# Exploring a minibinder for an HTH cro/C1-type domain-containing protein

The target is an HTH cro/C1-type domain-containing protein.

Target sequence: MDTGTRLKLVRESYKLSQRELARRSGVTNATISLIEQNRVSPSVSSLKKLLEGIPMSLADFFTFDQPPREHQYVFRANEQPDLGRDGARLLLIGAALPSRQMRFLREQYAPGASSGDEPIVHSEGEECGLVTRGTVELTVDGQVSVLNPGDGYYFPTTLPHKFRNIGADEAEIISANTPANF

Starting binder sequence: SVLERFERFLRRRLPGISPEDLRNAVELFNALAQDPRLNDEWFQLLVNLLLGPPDDGGDGDEDDRDDRREFVELFREAKEEARESARRRYGNLR

Predicted starting complex, target first:
Amino acid sequence: MDTGTRLKLVRESYKLSQRELARRSGVTNATISLIEQNRVSPSVSSLKKLLEGIPMSLADFFTFDQPPREHQYVFRANEQPDLGRDGARLLLIGAALPSRQMRFLREQYAPGASSGDEPIVHSEGEECGLVTRGTVELTVDGQVSVLNPGDGYYFPTTLPHKFRNIGADEAEIISANTPANF
Amino acid sequence: SVLERFERFLRRRLPGISPEDLRNAVELFNALAQDPRLNDEWFQLLVNLLLGPPDDGGDGDEDDRDDRREFVELFREAKEEARESARRRYGNLR
């Protein structure tokens, strides 16, 4: 979808005519029409001025089709920010939700990747999870276990803990933490 | 910083850019890099808004492709900085 087509969608969703948007924004009706037909590319500042007539921020213009965060119950694959690095993807479900009480992750580890060089310790909380693919080495309070697909775990996160993919293929863990420890 | 590098990139790529347009472009770039809902469609809209649509041919297509690749790399770096900030806000994940 291009900028002009998106502007038309937004304007019509707010039940504004081109003429009314022109009146509100101070941008001429002819200019709005040319932008919506993709015959003129607006500058960032011109687009910002135009959107103030709705009103809408530039960032909101680009995210227009998204449901309100508070009432969003479904998080598509492209709505799960990746907080990982170094060969690990940590896809967070519900990142934009206010007042979360848990952290729910889809964790994907390339061969040899780990949660980090040092074990992790939190001041409080619990973690549980399930291996869905691959072979994962879990270390909790110095105790090493090898987890295969279908194996689960549950431990207090006040114990030092570490995950490592010891297999030749990508490993995947689905995990939950309380509190949302952020 | 990535934002300073992006500002320099825009001044080079769009030498006639007004100070107001530059400020707004940097603010938009930063806001979208931090948005967890960002997807490929939004990214393409951002690229087209800031740099215009890609040229279909003629001389200078390689320069335009290089600029667009640099834009992509800068945005990827800004997203990585946003991920680091989110990790601090959400705590250590592992």

Every structure and binding outcome here is a prediction drawn from a modeled interface, not a measurement.

## Mutant 1: L45K

Does L45K help the binder engage the target?

Prediction: No, it is detrimental compared with the starting design, which remains the reference.

In the binder's third helix, L45 rests against target D2, R6 and F62. With lysine there, the binder has no reliable modeled placement. A positive charge probably fits poorly between the target's aromatic F62 and positive R6.

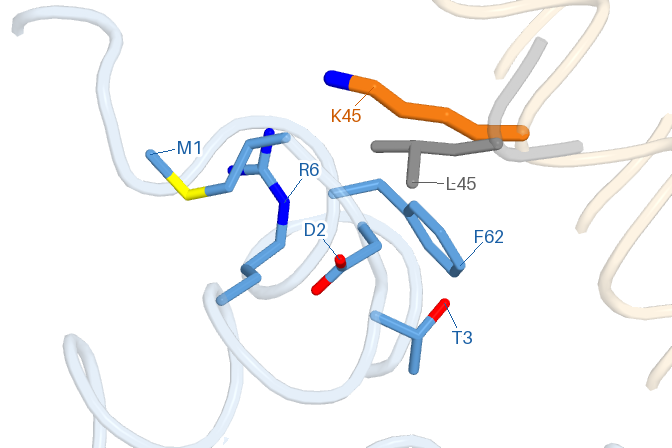
L45K near target M1, D2, T3, R6 and F62, with the old side chain gray, the new one orange and target residues blue. Each close-up shows one of several predicted models, with close polar atoms joined by dashes; only those that persist from model to model count as bonds in the text.

## Mutant 2: R87Q

What impact does R87Q have on binding strength?

Prediction: Binding strength is essentially unaffected, and the reference keeps R87.

This fourth-helix arginine sits near the like charge of target R85. Neutral glutamine instead lies against R85 and hydrogen bonds to it and to the target's L83 backbone. However, binder E84 loses its salt bridge to R85, so gains and losses may cancel.

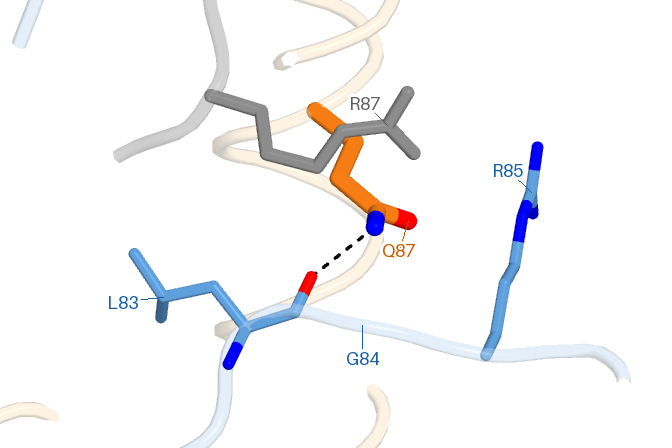
R87Q beside target L83, G84 and R85.

## Mutant 3: L93F

Is L93F expected to increase affinity for the target?

Prediction: No, little change is expected, so L93 stays.

At the end of the fourth helix, L93 nestles against target L83, L90, R103 and F182, and its backbone hydrogen bonds to R103. The larger phenylalanine only grazes R103, and binder P36, R83 and E84 also lose contacts. The contacts do not explain why these losses cost so little.

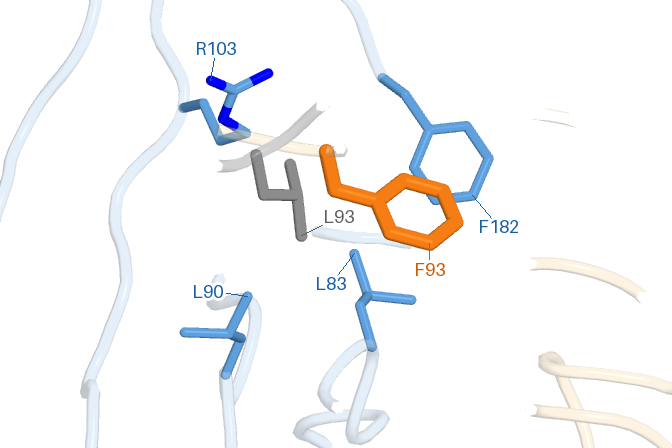
L93F with target L83, L90, R103 and F182.

## Mutant 4: N92F

How would N92F change engagement with the target?

Prediction: It leaves engagement about the same and is not carried forward.

N92, also in the fourth helix, just brushes target R103 and H122. Phenylalanine leans on target R85 and S115, while binder R94 gains a backbone hydrogen bond to target H122. These polar neighbors may offer a hydrophobic ring little reward.

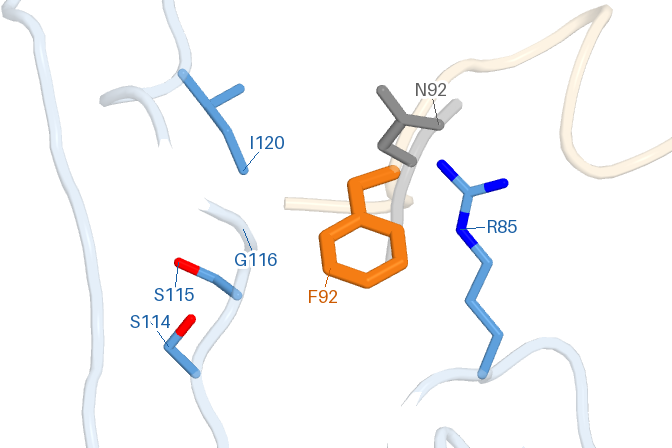
N92F near target R85, S114, S115, G116 and I120, with the old binder overlaid on the new pose.

## Mutant 5: E84W

Is the E84W mutant predicted to be the better binder?

Prediction: No, it is comparable, and the reference stands.

The replacement trades a salt bridge between the fourth helix and target R85 for tryptophan packing against the same residue. Both acids and aromatic rings can partner arginine, so this may be an even exchange.

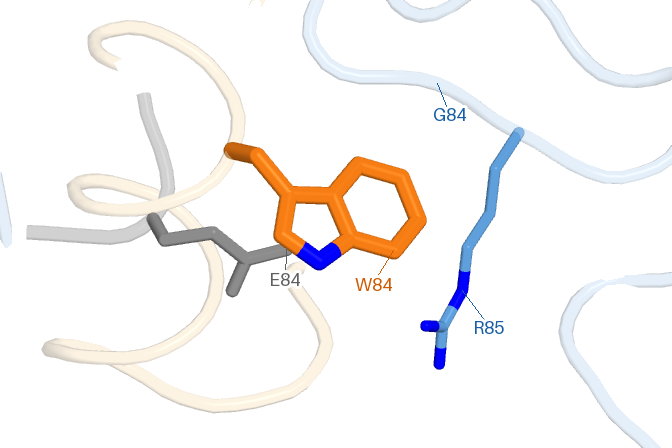
E84W beside target G84 and R85.

## Mutant 6: R83G

Would the R83G mutant bind more weakly than the reference, or more strongly?

Prediction: Probably neither; they are roughly equal, and R83 stays.

From the fourth helix, R83 hydrogen bonds to the backbone of target D82. Glycine makes no lasting contact, and binder W42 and L93 lose touch with target Q66 and L90, respectively. These interactions appear dispensable.

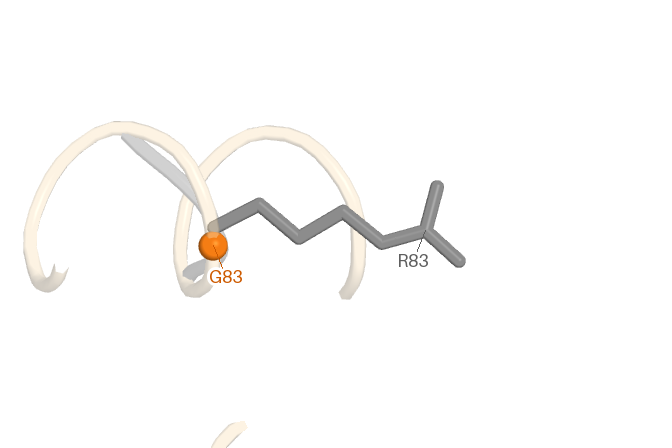
R83G with the old binder overlaid on the new pose and no target residue near enough to draw.

## Mutant 7: Y90F

Can Y90F be regarded as beneficial for engagement?

Prediction: No, it is inconsequential, and the reference keeps Y90.

Either ring at this fourth-helix position meets target F182, suggesting that tyrosine's hydroxyl adds little. Binder R83 loses its hydrogen bond to target D82, and binder E84 its salt bridge to target R85, without evident cost.

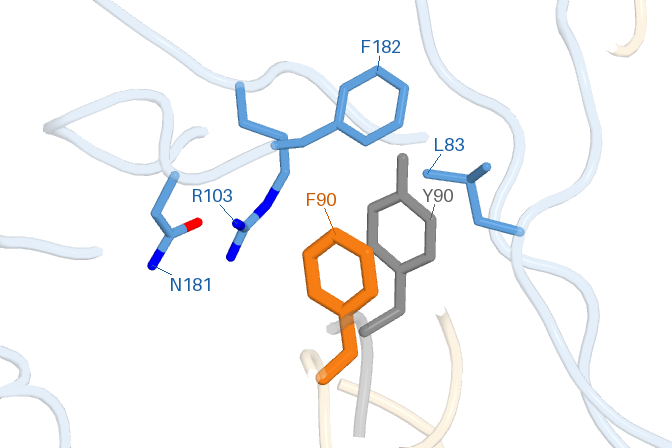
Y90F near target L83, R103, N181 and F182, with the old binder superposed on the new pose.

## Mutant 8: L46F

What does L46F do to binding strength?

Prediction: Binding strength increases, and this mutant becomes the reference.

In the third helix, L46 hardly reaches target F62, whereas phenylalanine settles against it. The larger ring plausibly fills out the hydrophobic packing there.

Other changes may contribute: binder L28 gains contact with target A59, binder L38 meets target T63, and binder R37 forms a salt bridge with target D60. Meanwhile, binder W42 and L93 part from target Q66 and L90, respectively.

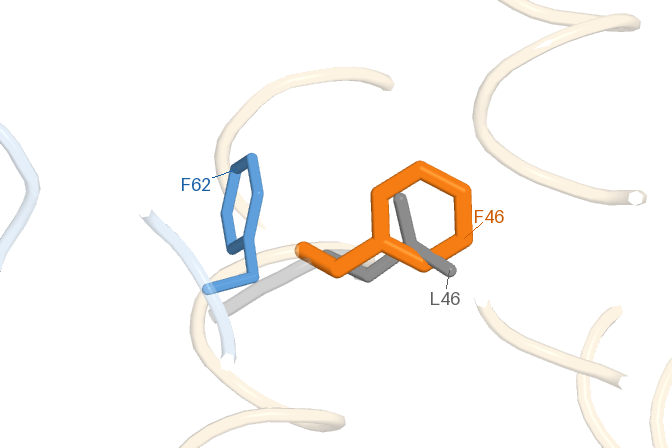
L46F beside target F62, with the old binder overlaid on the new pose.

## Mutant 9: A25T

Should A25T raise affinity above that of the new reference?

Prediction: No, no real change is expected, so A25 stays.

Alanine and threonine at this second-helix position both just skim target V44, so the added bulk seems to go unused. Elsewhere, binder N92 picks up target I120, while binder L49 loses target V44.

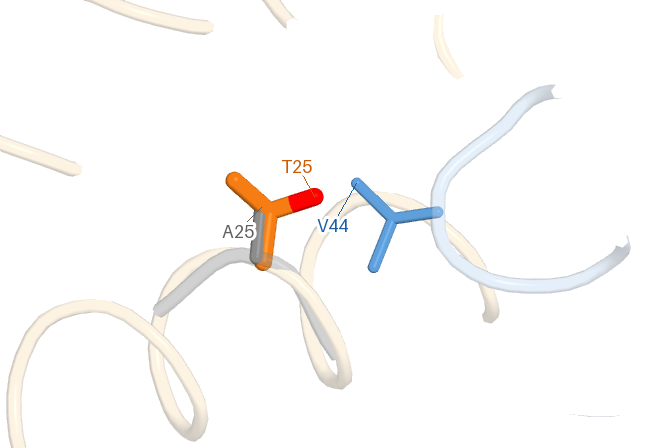
A25T beside target V44, with the old binder superposed on the new pose.

## Mutant 10: S85E

How would S85E alter the binder's hold on the target?

Prediction: Its hold is about the same, and the replacement is not kept.

Neither serine nor glutamate at this fourth-helix position contacts the target consistently, so the new charge has no steady partner there. Binder R94 gains a hydrogen bond to target Y153, with no apparent benefit.

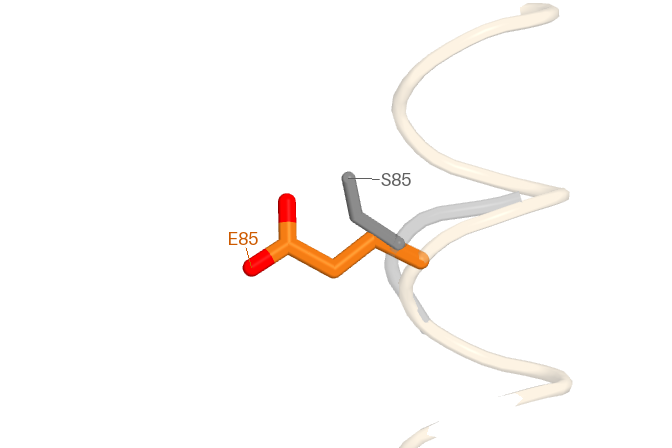
S85E with the old binder overlaid on the new pose and no target residue within drawing range.

## Mutant 11: D66R

Is the D66R mutant predicted to outperform the reference?

Prediction: No, the two are comparable, and D66 stays.

This replacement reverses a charge in the fourth helix. Neither side chain makes a persistent target contact, which probably explains why so drastic a chemical change matters so little.

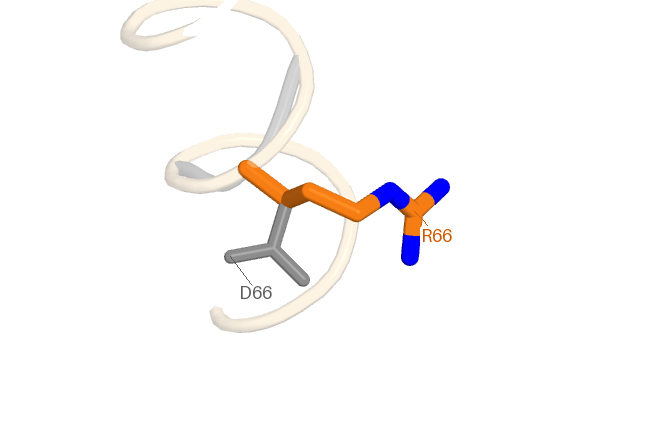
D66R with the old binder superposed on the new pose and no target residue close enough to show.

## Mutant 12: Y90R

Would Y90R make binding weaker or stronger?

Prediction: Probably neither, so the reference is unchanged.

In the current reference, binder Y90 no longer holds a stable contact with the target. Arginine finds none either, although the binder's placement shifts. Together with Y90F, this suggests that the position contributes little.

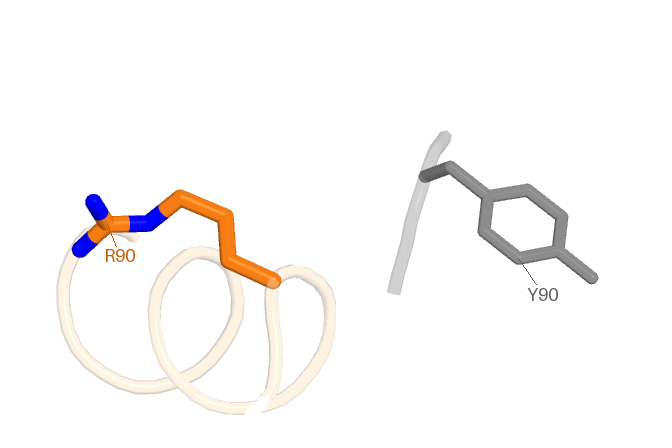
Y90R with the old binder overlaid on the new pose and no target residue near enough to appear.

## Mutant 13: L38I

Is L38I beneficial for engaging the target?

Prediction: No, it is detrimental, and L38 is retained.

L38 lies in the loop before the third helix and rests on target T63. Isoleucine scarcely reaches T63, and the binder shifts. Binder R37 loses its salt bridge to target D60 and its hydrogen bond to T63.

New contacts from binder R37, W42 and R83 to the target's P67 backbone, Q66 and D82, respectively, do not appear to compensate. Isoleucine branches closer to the backbone than leucine, which may disturb the loop's fit.

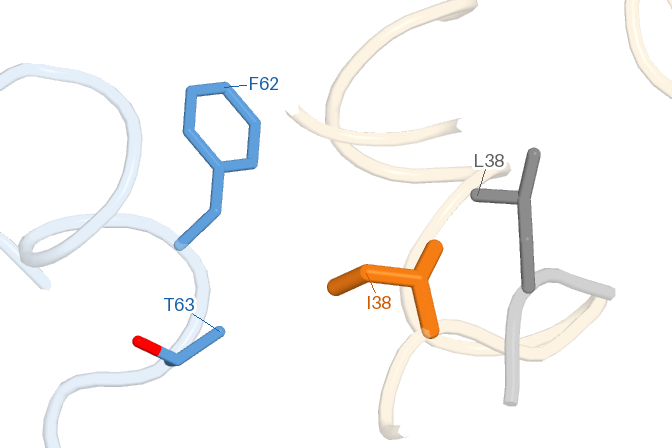
L38I beside target F62 and T63.

## Mutant 14: W42G

What effect does W42G have on binding strength?

Prediction: Binding strength increases greatly, and this mutant, which also carries L46F, becomes the reference.

In the third helix, W42 presses against target R6 and F62, while glycine makes only glancing contact with them. The contacts alone do not explain the gain. One possibility is that the bulky tryptophan crowds this patch, and removing it lets the helix sit more comfortably.

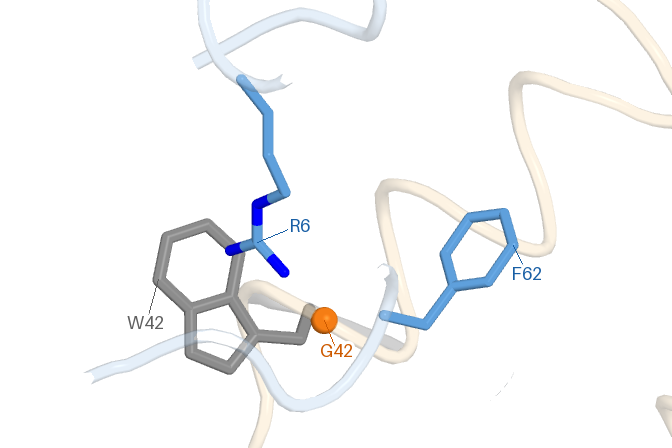
W42G near target R6 and F62, with the old binder superposed on the new pose.

## Mutant 15: S85E

Is S85E expected to increase affinity with G42 now in place?

Prediction: No, affinity should be about the same, and S85 stays.

Once again, neither side chain forms a lasting target contact. Binder R37 now touches target A96 and the like-charged R69, while binder L38 loses contact with target F62, to no clear net effect.

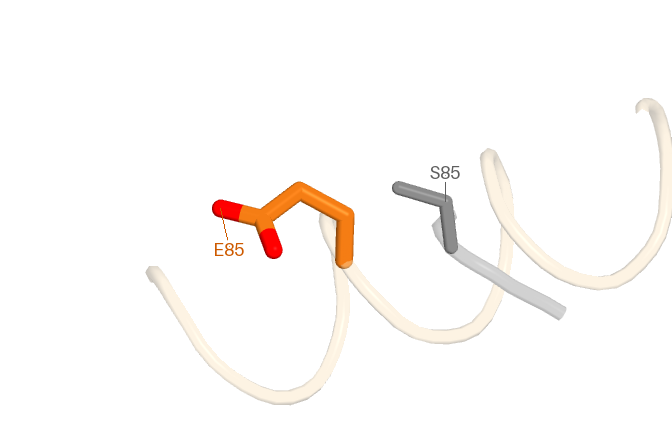
S85E, with no target residue close enough to draw.

## What this target wants from a binder

The best design overall combines L46F and W42G. It is predicted to bind far better than the start, with a confidently modeled interface.

Final binder sequence: SVLERFERFLRRRLPGISPEDLRNAVELFNALAQDPRLNDEGFQLFVNLLLGPPDDGGDGDEDDRDDRREFVELFREAKEEARESARRRYGNLR

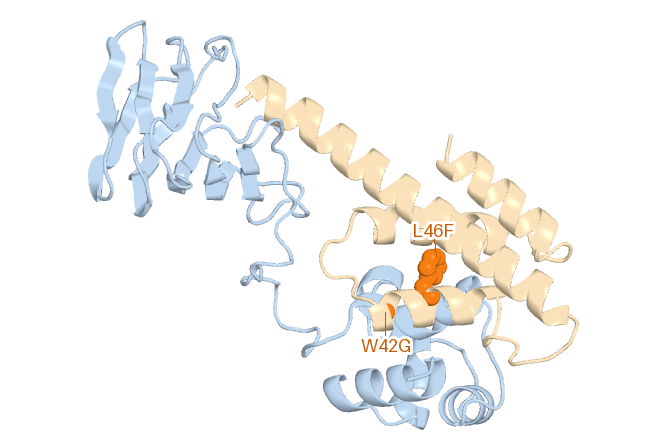
The final complex, with the target pale blue, the binder pale orange and the replacements L46F and W42G marked by orange spheres.

The predictions favor a hydrophobic cluster around target F62, formed by binder L28, L32, L38, L45, F46 and L49. They prefer phenylalanine to leucine at binder position 46, and glycine to tryptophan at 42, although other small residues there are untested.

Polar contacts flank this cluster in the model. Binder D21 hydrogen bonds to target S43 and S45, and binder N24 to target S45 and K48. Binder R37 and E41 form salt bridges with target D60 and R6, respectively. At the binder's far end, the L93 backbone hydrogen bonds to target R103, and R94 pairs with target E107 and E127. Of these binder residues, only L93 is tested by replacement, so the others' value is inferred from structure.

The predictions argue against lysine at binder position 45, isoleucine at 38 and tryptophan's bulk at 42. The replacements tried along the fourth helix make little difference, even when they add contacts. What the predictions favor most is a well-fitted, uncrowded nonpolar surface around target F62 and T63.